# Engineering an antibody Fv against a stress-response A/B barrel protein

The target is a stress-response A/B barrel domain-containing protein from Corynebacterium.

Target sequence: MIRHVLMIRWKDSFTDDIRSKWVDGLEKLEANIPGLLKLIHGHDILKTEKSWDHVIIADFTSTEAIAVYNTHPLHEAIKPYSLPNAEEIAYVDFELP

Starting Fv, with heavy (HC) and light (LC) chains each numbered sequentially: VH: QVQLVQSGAEVKKPGSSVKVSCKASGGTDTNNKLHWVRQAPGQGLEWMGEILRSLGSADYNQRFKGRVTITADESTSTAYMELSSLRSEDTAVYYCARKSPSDRRGTFKIWGQGTLVTVSS VL: DIVMTQTPLSLSVTPGQPASISCRSSQSLLSSNGKNRLHWYLQKPGQSPQLLIYEASNRVSGVPDRFSGSGSGTDFTLKISRVEAEDVGVYYCMQYLQDPRTFGQGTKLEIK

Predicted complex (target, then binder):
């Protein structure tokens, strides 16, 4: 099992309208993408100078499942809401015991 | 300490294209954003666009729409800016820039040395 | 596009005297989280730009305390309390509230 952790810092162009559409699409991924076992996400609550703004944590059966996820139509559909409005993205993928 | 090293100066004819490279070295750099900024002789700075390098997702200043293409090759830690249909007004120094990992968002702290592109007939 | 207007465009200062540079935006740069989306850069002769002040008022580590930034919304000021020879160059404000990111025209600081 592989855990994907992604953190995002938003531009000011990531308005509440765009956020709602992104969240709606993001929360549909778990039930509809083969090999995606779990997806949770949340916004930062401490809002310190070093804080990121949002986190996604997703568990996959394999690296092949990550490849399916990356190009899945449901995932592609939310990228126009997130990617142009992201100031910074970082991620790590690691094996779970 | 991430460093950005750009390709050398170029002389181009009007109507041709130029592709400037920007190689990152000396640090961990996953999915960080890289920007391109130009400066015509004796003029100010102009933001051209940006790329999320590992994702290949680029966004452009509308002023350059259709003429600029920003790409990245993660295997070589190198980004590219290509400007087509060159005009004399495109004579400028072209910079790549990014924040450092520890810096505040939206900053351009690390700059390449600049690449002079001269467009003349 | 957000237009950034700097005044003056050129400034000649006797060493040890203060300098003040104004930057005005065509719309408020104050974000919903209360941060002003404005940075100040210095381009010394023959060099790439360097970041001086982030978020209107915060000095980058290593920038002398004679530099200070102030202002909010649409009006911002960079001050140098005592100009030194190494301060020569062109100063730019930049907004990053919305794309395209835009710079002021620059203010050239010279020693007289």
């Amino acid at each position: 099992m592989i855990r994907h952790v992604l953190m995002i810092r938003w531009k000011d162009s990531f308005t509440d309208d765009i956020r709602s559409k992104w969240v709606d699409g993001l929360e549909k991924l778990e039930a509809n993408i083969p090999g995606l076992l779990k997806l949770i996400h949340g916004h930062d609550i401490l809002k310190t100078e070093k804080s990121w703004d949002h986190v996604i944590i997703a568990d996959f059966t394999s690296t092949e499942a990550i490849a399916v996820y990356n190009t899945h139509p449901l995932h592609e559909a939310i990228k126009p809401y997130s990617l142009p409005n992201a100031e910074e993205i970082a991620y790590v993928d690691f094996e779970l015991p | 300490q991430v460093q950005l090293v750009q390709s050398g100066a170029e002389v181009k004819k009007p109507g041709s294209s130029v592709k400037v490279s920007c190689k990152a070295s000396g640090g961990t750099d996953t999915n960080n954003k890289l920007h391109w900024v130009r400066q015509a002789p004796g003029q100010g700075l102009e933001w051209m666009g940006e790329i999320l390098r590992s994702l290949g997702s680029a966004d452009y200043n509308q002023r350059f729409k259709g003429r600029v293409t920003i790409t990245a090759d993660e295997s070589t830690s190198t980004a590219y800016m290509e400007l087509s249909s060159l005009r004399s007004e495109d004579t400028a120094v072209y910079y790549c820039a990014r924040k450092s990992p520890s810096d505040r968002r939206g900053t351009f702290k690390i700059w390449g040395q600049g690449t002079l592109v001269t467009v003349s007939s | 596009d957000i237009v950034m207007t700097q005044t003056p465009l050129s400034l000649s200062v006797t060493p040890g005297q203060p300098a003040s540079i104004s930057c005005r935006s065509s719309q408020s740069l104050l974000s919903s989280n209360g941060k002003n989306r404005l940075h100040w850069y210095l381009q010394k002769p023959g060099q790439s730009p360097q970041l001086l002040i982030y978020e209107a008022s915060n000095r980058v580590s290593g920038v002398p305390d004679r530099f200070s930034g102030s202002g909010s919304g649409t009006d911002f000021t960079l001050k140098i309390s005592r100009v030194e020879a190494e301060d020569v160059g062109v100063y730019y404000c930049m907004q990053y509230l919305q794309d395209p990111r835009t710079f002021g025209q620059g203010t050239k600081l010279e020693i007289k």

All structures and binding changes described here are computational predictions, unconfirmed by measurement.

## Heavy-chain loops near target Leu83 and Glu87

The first mutant, HC p.Ser57Tyr, replaces a CDR-H2 serine that only grazes target Leu83. Judged against the starting design, its predicted hold on the target is firmer. The tyrosine rests against target Leu83 and Pro84, and its ring probably covers a nonpolar helical patch that serine is too short to reach fully. This mutant becomes the working design.

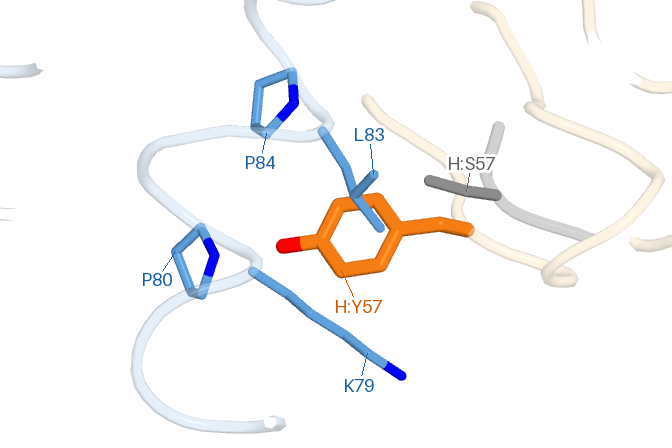
HC p.Ser57Tyr beside target Leu83 and Pro84, with the old side chain gray, the new one orange and target residues blue. Throughout, dashed lines are the polar contacts of just the one model drawn; the text goes by what most predictions agree on, which may be fewer bonds.

HC p.Gly106Ile alters a CDR-H3 glycine whose backbone hydrogen-bonds to target Glu87. The substitution is predicted to be favorable for binding. Isoleucine makes no lasting contact with the target, so the contacts do not explain the gain. It joins HC Tyr57 in the working design.

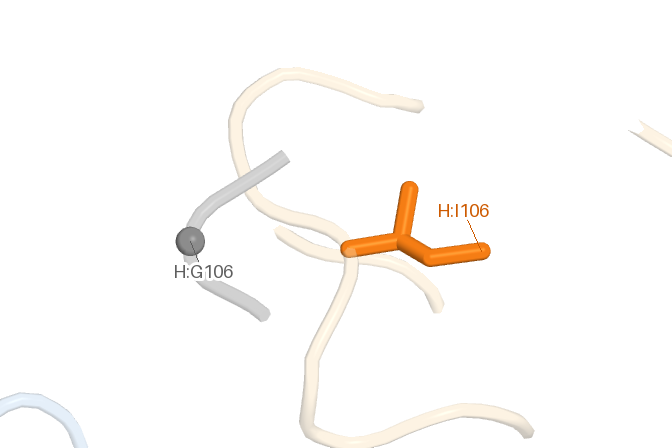
HC p.Gly106Ile, with the old binder laid onto the new pose and no target residue close enough to draw.

## The charged surface around target Lys11 and the adjoining helix

LC p.Asp99Tyr replaces a CDR-L3 aspartate that forms a salt bridge with target Lys11. Compared with the working design, the mutant shows a large loss of predicted affinity. No reliable binding pose emerges. A bulky, neutral ring probably cannot stand in for the carboxylate, especially with the positive HC Lys33 and LC Arg101 also near that lysine.

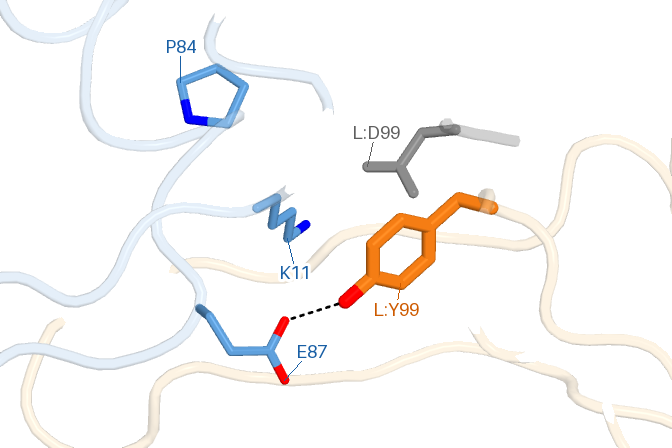
LC p.Asp99Tyr with target Lys11, Pro84 and Glu87.

HC p.Asp29Lys reverses the charge of a CDR-H1 aspartate lying near the similarly negative target Glu88. The modelled hold is far looser than that of the working design. The lysine finds no steady partner, HC Asn31 loses its backbone hydrogen bond and packing with target Ile89, and HC Lys33 trades a hydrogen bond to the backbone of target Leu83 for one to Glu87. A disturbed loop may outweigh any relief from repulsion.

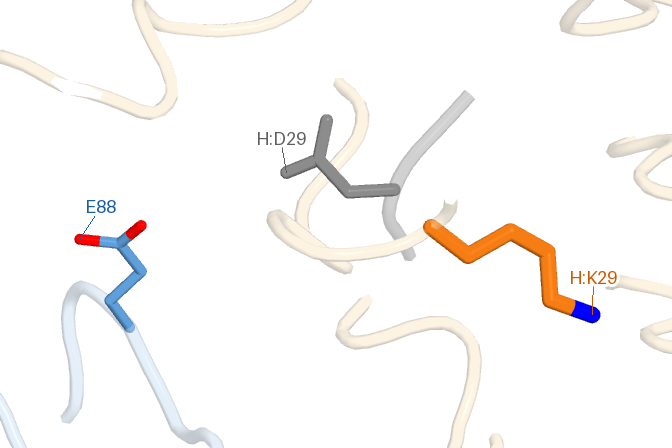
HC p.Asp29Lys with target Glu88.

The next mutant combines HC p.Ser54Ile/p.Tyr57Arg/p.Arg104Trp with LC p.Leu97Asn. HC Ser54 skims target Ile89 and Tyr91, HC Tyr57 covers the helical patch, and LC Leu97 lies against target Asp12. HC Arg104 rests on target Arg9 and hydrogen-bonds to the backbone of target Ser51. The combination is computed to be strongly unfavorable. Its pose is uncertain, and although losing the tyrosine ring may contribute, no single substitution can be blamed.

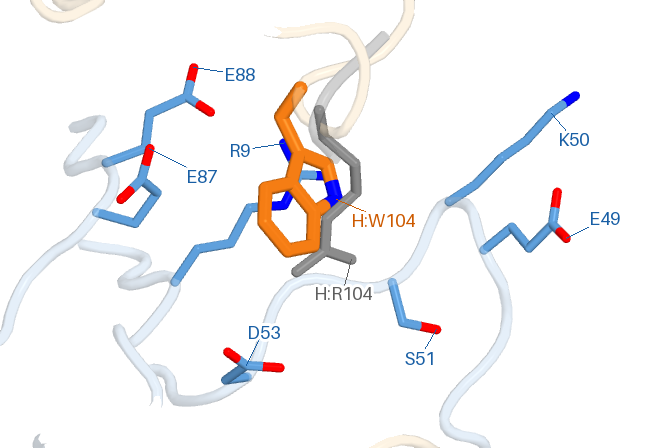
HC p.Arg104Trp with target Arg9, Glu49, Ser51 and Asp53.

HC p.Lys33Arg changes a CDR-H1 lysine that sits near target Lys11 and hydrogen-bonds to the target backbone at Leu83, Ala86 and, through its own backbone, Glu87. Relative to the working design, the mutant loses predicted affinity. Arginine keeps the bonds to Leu83 and Ala86 and leans on Lys11, but the Glu87 bond disappears, and HC Leu55 parts from target Leu83 and Ile89. The larger side chain may fit poorly in these surroundings, and lysine stays in the working design.

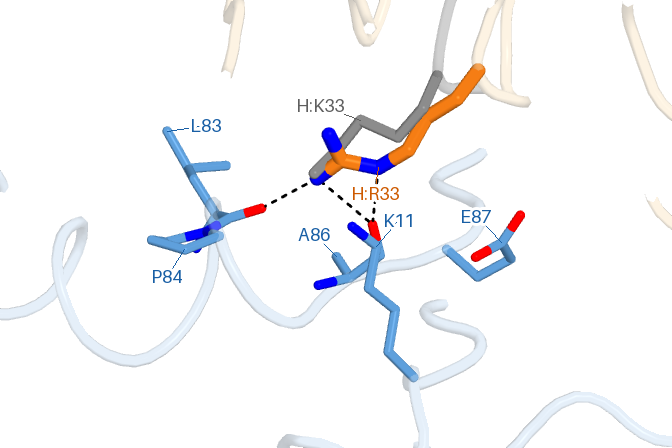
HC p.Lys33Arg with target Lys11, Leu83, Ala86 and Glu87.

HC p.Asn32Gly/p.Leu34Val/p.Arg53Pro/p.Tyr57Ser alters both CDR-H1 and CDR-H2. HC Asn32 touches target Glu88 and HC Tyr57 covers target Leu83 and Pro84, while the other two residues have no stable target contact. Against the working design, the predicted grip is much weaker, and the Fv cannot be placed with confidence. The mutant gives up the helpful tyrosine, and glycine and proline may also reshape the loops.

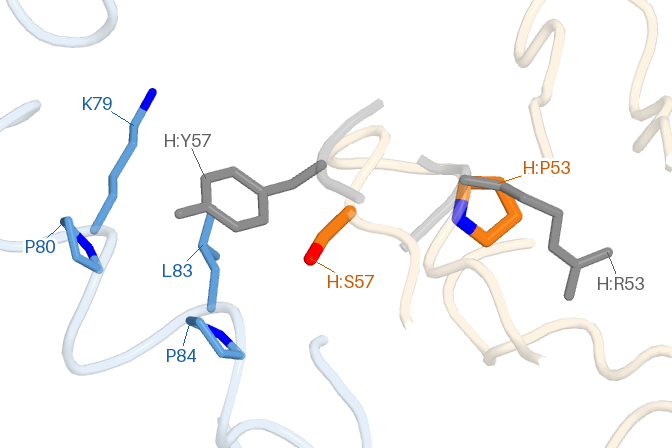
HC p.Arg53Pro/p.Tyr57Ser with target Lys79, Pro80, Leu83 and Pro84.

HC p.Lys33Asn/p.Ser54Lys/p.Arg104Ser comes with LC p.Arg101Trp. The original HC residues respectively bond to the target backbone, skim target Ile89 and Tyr91, and rest on target Arg9, while LC Arg101 forms a salt bridge with target Glu87. The predicted effect on binding is highly unfavorable. No dependable pose is found, plausibly because several polar anchors are removed together.

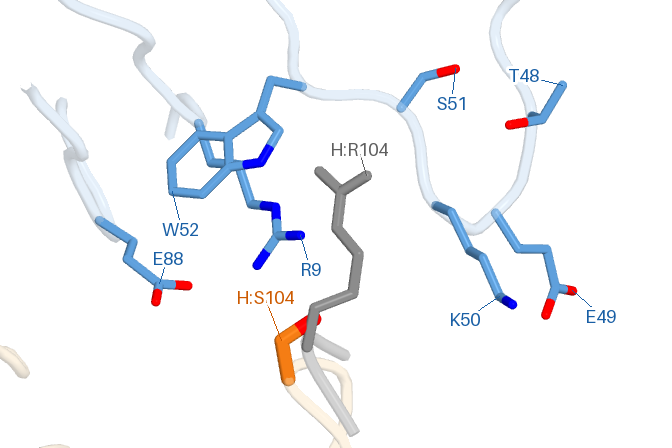
HC p.Arg104Ser, with the mutant laid onto the earlier design's pose, near target Arg9, Glu49 and Ser51.

## The target strand around Ile89

HC p.Asn31Phe/p.Leu52Ser/p.Arg104Tyr is paired with LC p.Ser31Trp. HC Asn31 and Leu52 both press against target Ile89, the asparagine also pairing with it backbone to backbone. HC Arg104 meets target Arg9 and Ser51, and LC Ser31 brushes target Asp12. In comparison to the working design, computed affinity falls sharply. The binding mode is unresolved, so crowding by the new aromatic rings and loss of the leucine's packing remain only possibilities.

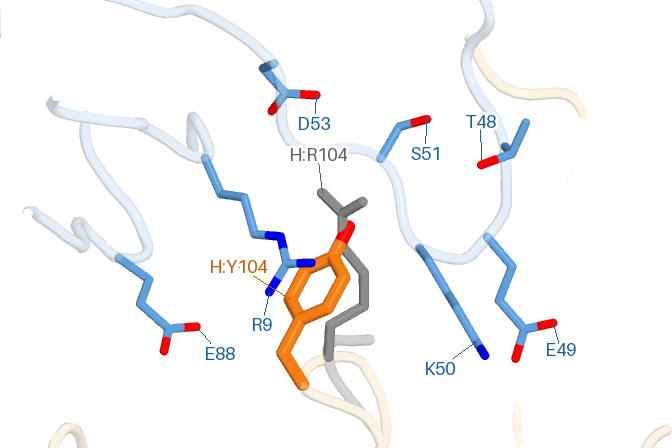
HC p.Arg104Tyr with target Arg9, Glu49, Ser51 and Asp53.

HC p.Leu52Tyr changes only the CDR-H2 leucine that lies against target Ile89. The mutant is expected to hold the target far more loosely than the working design does. It has no trustworthy pose, and the space beside the strand may simply be too tight for a longer, polar-tipped ring. Tyrosine thus suits HC position 57 but not position 52 of the same loop.

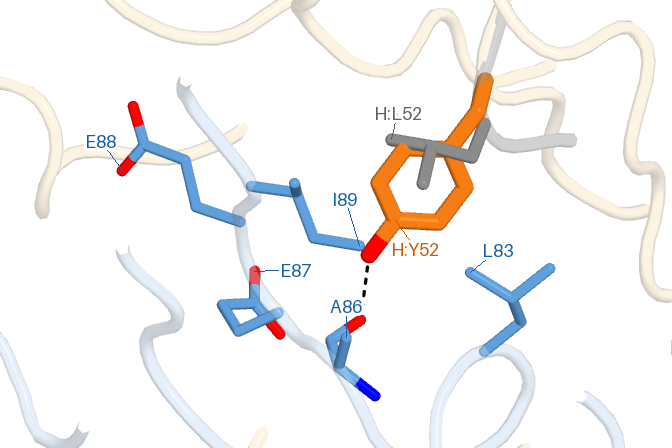
HC p.Leu52Tyr with target Leu83, Ala86 and Ile89.

HC p.Asn31Trp/p.Ser54Val/p.Tyr57Asn/p.Arg104Trp replaces two residues facing target Ile89, the tyrosine on the helical patch and the arginine on target Arg9. The set is modelled as very unfavorable for binding, and no convincing complex results. The bulky tryptophans or the missing tyrosine could be responsible, and the effect of the valine cannot be separated from theirs.

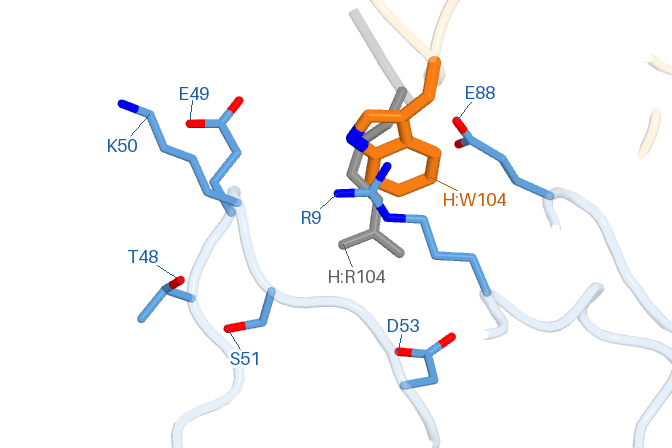
HC p.Arg104Trp with target Arg9, Glu49, Ser51 and Glu88.

HC p.Asn31Ser shortens the residue that packs against target Ile89 and pairs with its backbone. The mutant shows lower predicted affinity than the working design. Serine scarcely reaches Ile89, HC Leu52 loses that residue too, and HC Leu55 and Lys33 lose contacts with target Leu83. New contacts from HC Lys33 to target Glu87 and from HC Arg105 to target Glu49 apparently do not compensate. The side chain at HC position 31 seems to help seat the loop's backbone against the strand.

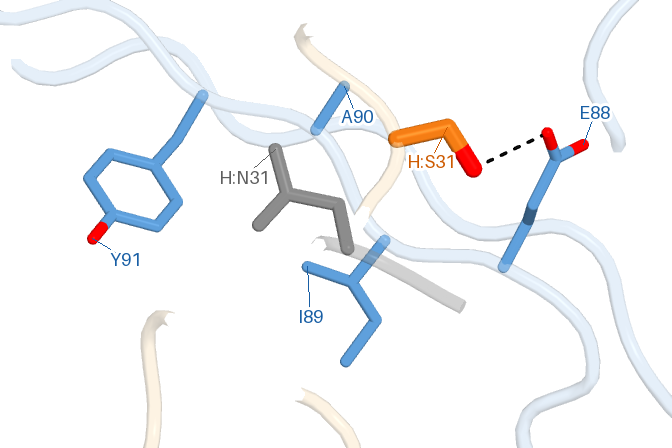
HC p.Asn31Ser with target Glu88, Ile89, Ala90 and Tyr91.

HC p.Asn31Met/p.Lys99Asn/p.Arg104Gly with LC p.Arg101Phe replaces residues that contact target Ile89, Glu88, Arg9 and Glu87, respectively. Judged against the working design, the computed hold is much looser. The pose is undetermined, but removing three positive charges from a binder that faces several acidic residues is one plausible cause.

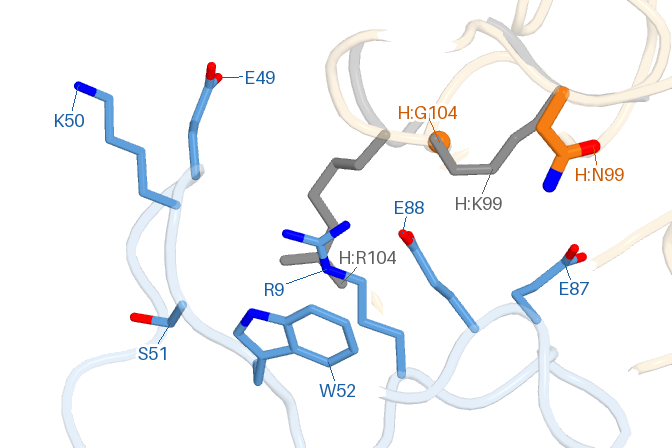
HC p.Lys99Asn/p.Arg104Gly, with the mutant laid onto the earlier design's pose, near target Arg9, Glu87 and Glu88.

HC p.Asn31Thr/p.Lys33Arg/p.Ser54Val is combined with LC p.Asn33Asp. HC Asn31 pairs with target Ile89, HC Lys33 bonds to the target backbone at Leu83, Ala86 and Glu87, and HC Ser54 skims target Ile89 and Tyr91. LC Asn33 has no steady target partner. The combination is predicted to be favorable, and all four substitutions enter the working design.

HC Thr31 keeps the backbone pairing and packs against target Ala90 as well as Ile89, while HC Val54 settles on target Ile89 and Tyr91. HC Arg33 leans on target Lys11 and bonds to the backbone of target Leu83 and Ala86. LC Asp33 makes no lasting contact, but nearby LC Ser31 gains a hydrogen bond to target Asp12. HC Leu55 loses its contact with target Leu83. Closer packing by small, branched side chains may explain the gain, though none is tested separately. Since the arginine is unfavorable alone, it may be merely tolerated here.

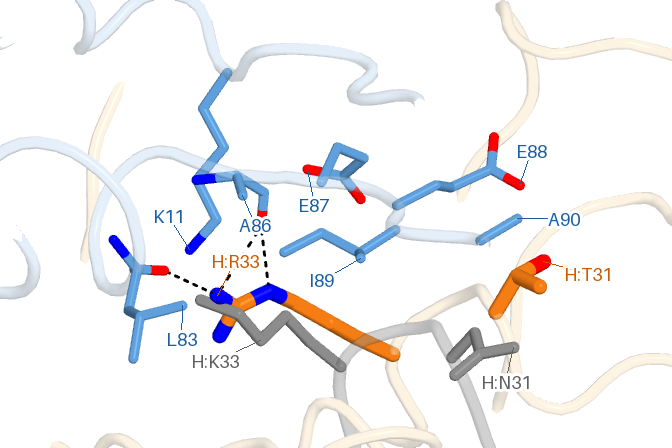
HC p.Asn31Thr/p.Lys33Arg with target Lys11, Leu83, Ala86, Ile89 and Ala90.

## Target Glu88, Asp12 and their neighbors

HC p.Lys99Glu reverses the charge of a CDR-H3 lysine that lies against target Glu88 and near target Arg9. Compared with the new working design, the mutant suffers a large loss of predicted affinity. The glutamate sits close to Glu88 and probably repels it. Although HC Arg104 gains a salt bridge to Glu88, HC Asn32 loses its contact there, HC Thr31 loses its backbone bond to target Ile89, and HC Arg33 no longer leans on target Lys11.

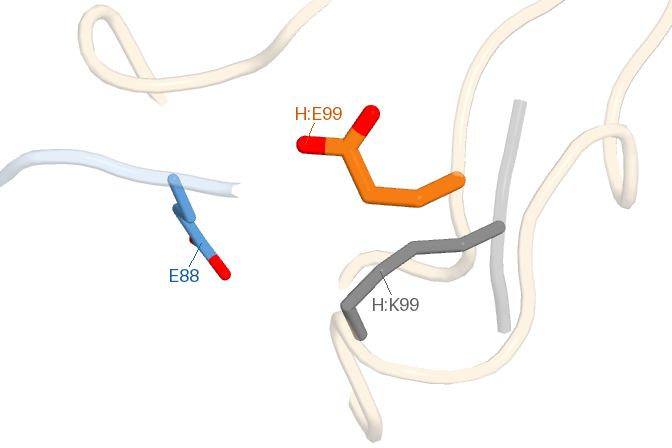
HC p.Lys99Glu with target Glu88.

LC p.Arg37Phe replaces a CDR-L1 arginine that both packs against target Asp12 and forms a salt bridge with it. The modelled grip is far weaker than the working design's. Phenylalanine still touches Asp12, but the salt bridge and the hydrogen bond from LC Ser31 are gone. Packing alone appears to be a poor exchange for polar partners around a carboxylate.

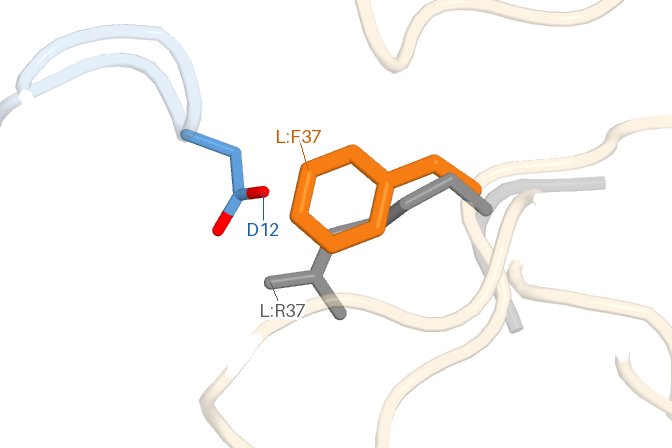
LC p.Arg37Phe with target Asp12.

HC p.Asn32Ser trims a CDR-H1 residue resting on target Glu88. The substitution has essentially no predicted effect on binding. Serine maintains the contact, which suggests that the amide is dispensable. The working design keeps asparagine.

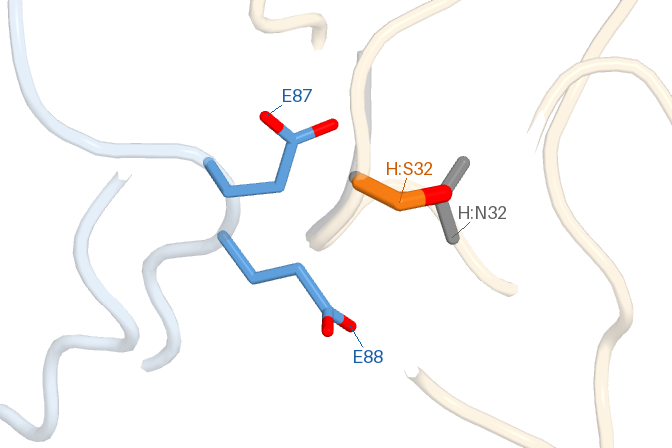
HC p.Asn32Ser with target Glu87 and Glu88.

HC p.Thr31His/p.Val54Trp is joined by LC p.Leu97His/p.Asp99Glu. The original HC pair covers target Ile89, Ala90 and Tyr91, LC Leu97 touches target Asp12, and LC Asp99 pairs with target Lys11. Relative to the working design, expected affinity drops steeply. LC His97 adds a hydrogen bond to Asp12, LC Glu99 preserves the salt bridge, and HC Arg33 gains contact with target Glu87. However, HC His31 retains only Ala90, HC Trp54 has no stable contact, and HC Asn32 and Leu52 part from target Glu88 and Ile89. The damage probably lies along this strand, where the larger rings may not fit.

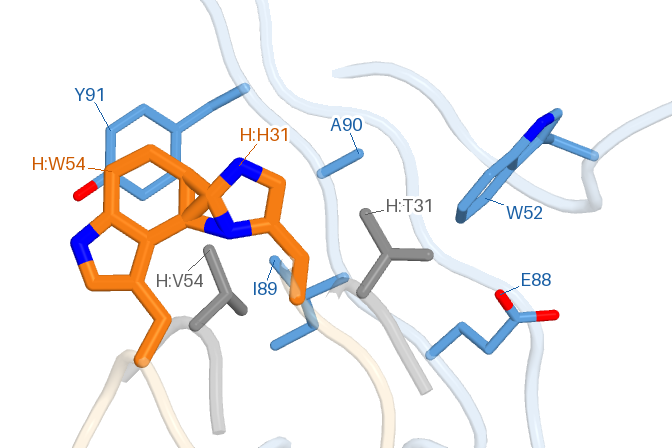
HC p.Thr31His/p.Val54Trp with target Glu88, Ile89, Ala90 and Tyr91.

## The interface as a whole

The best design carries HC p.Asn31Thr/p.Lys33Arg/p.Ser54Val/p.Ser57Tyr/p.Gly106Ile and LC p.Asn33Asp. It is predicted to bind far better than the starting Fv, with a confidently modelled interface.

Final sequence: VH: QVQLVQSGAEVKKPGSSVKVSCKASGGTDTTNRLHWVRQAPGQGLEWMGEILRVLGYADYNQRFKGRVTITADESTSTAYMELSSLRSEDTAVYYCARKSPSDRRITFKIWGQGTLVTVSS VL: DIVMTQTPLSLSVTPGQPASISCRSSQSLLSSDGKNRLHWYLQKPGQSPQLLIYEASNRVSGVPDRFSGSGSGTDFTLKISRVEAEDVGVYYCMQYLQDPRTFGQGTKLEIK

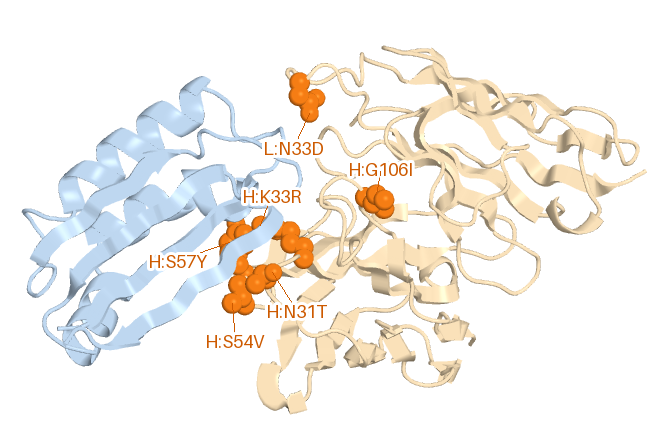
The whole final complex, with the target pale blue, the binder pale orange and side chains that differ from the start as orange spheres.

The predictions favor compact side chains along the target strand from Ile89 to Tyr91: HC Thr31 with its backbone hydrogen bond, HC Leu52 and HC Val54, although the threonine and valine are supported only as part of a combination. They favor an aromatic ring at HC position 57, over target Leu83 and Pro84, and isoleucine over glycine at HC position 106, for reasons the contacts leave open. A long, basic residue at HC position 33 bonds to the target backbone, with lysine preferred when arginine is tested alone.

Around this core, the predictions favor complementary charges, particularly LC Arg37 for target Asp12, an acidic residue at LC position 99 for target Lys11, and HC Lys99 beside target Glu88. The final model also pairs HC Glu50, Arg104 and Arg105 with target Lys11, Asp53 and Glu49, and LC Arg101 with target Glu87, though no mutant isolates their contributions. The predictions disfavor aromatic replacements for salt-bridging residues, charge reversals at HC positions 29 and 99, serine at HC position 31, and bulky rings against target Ile89.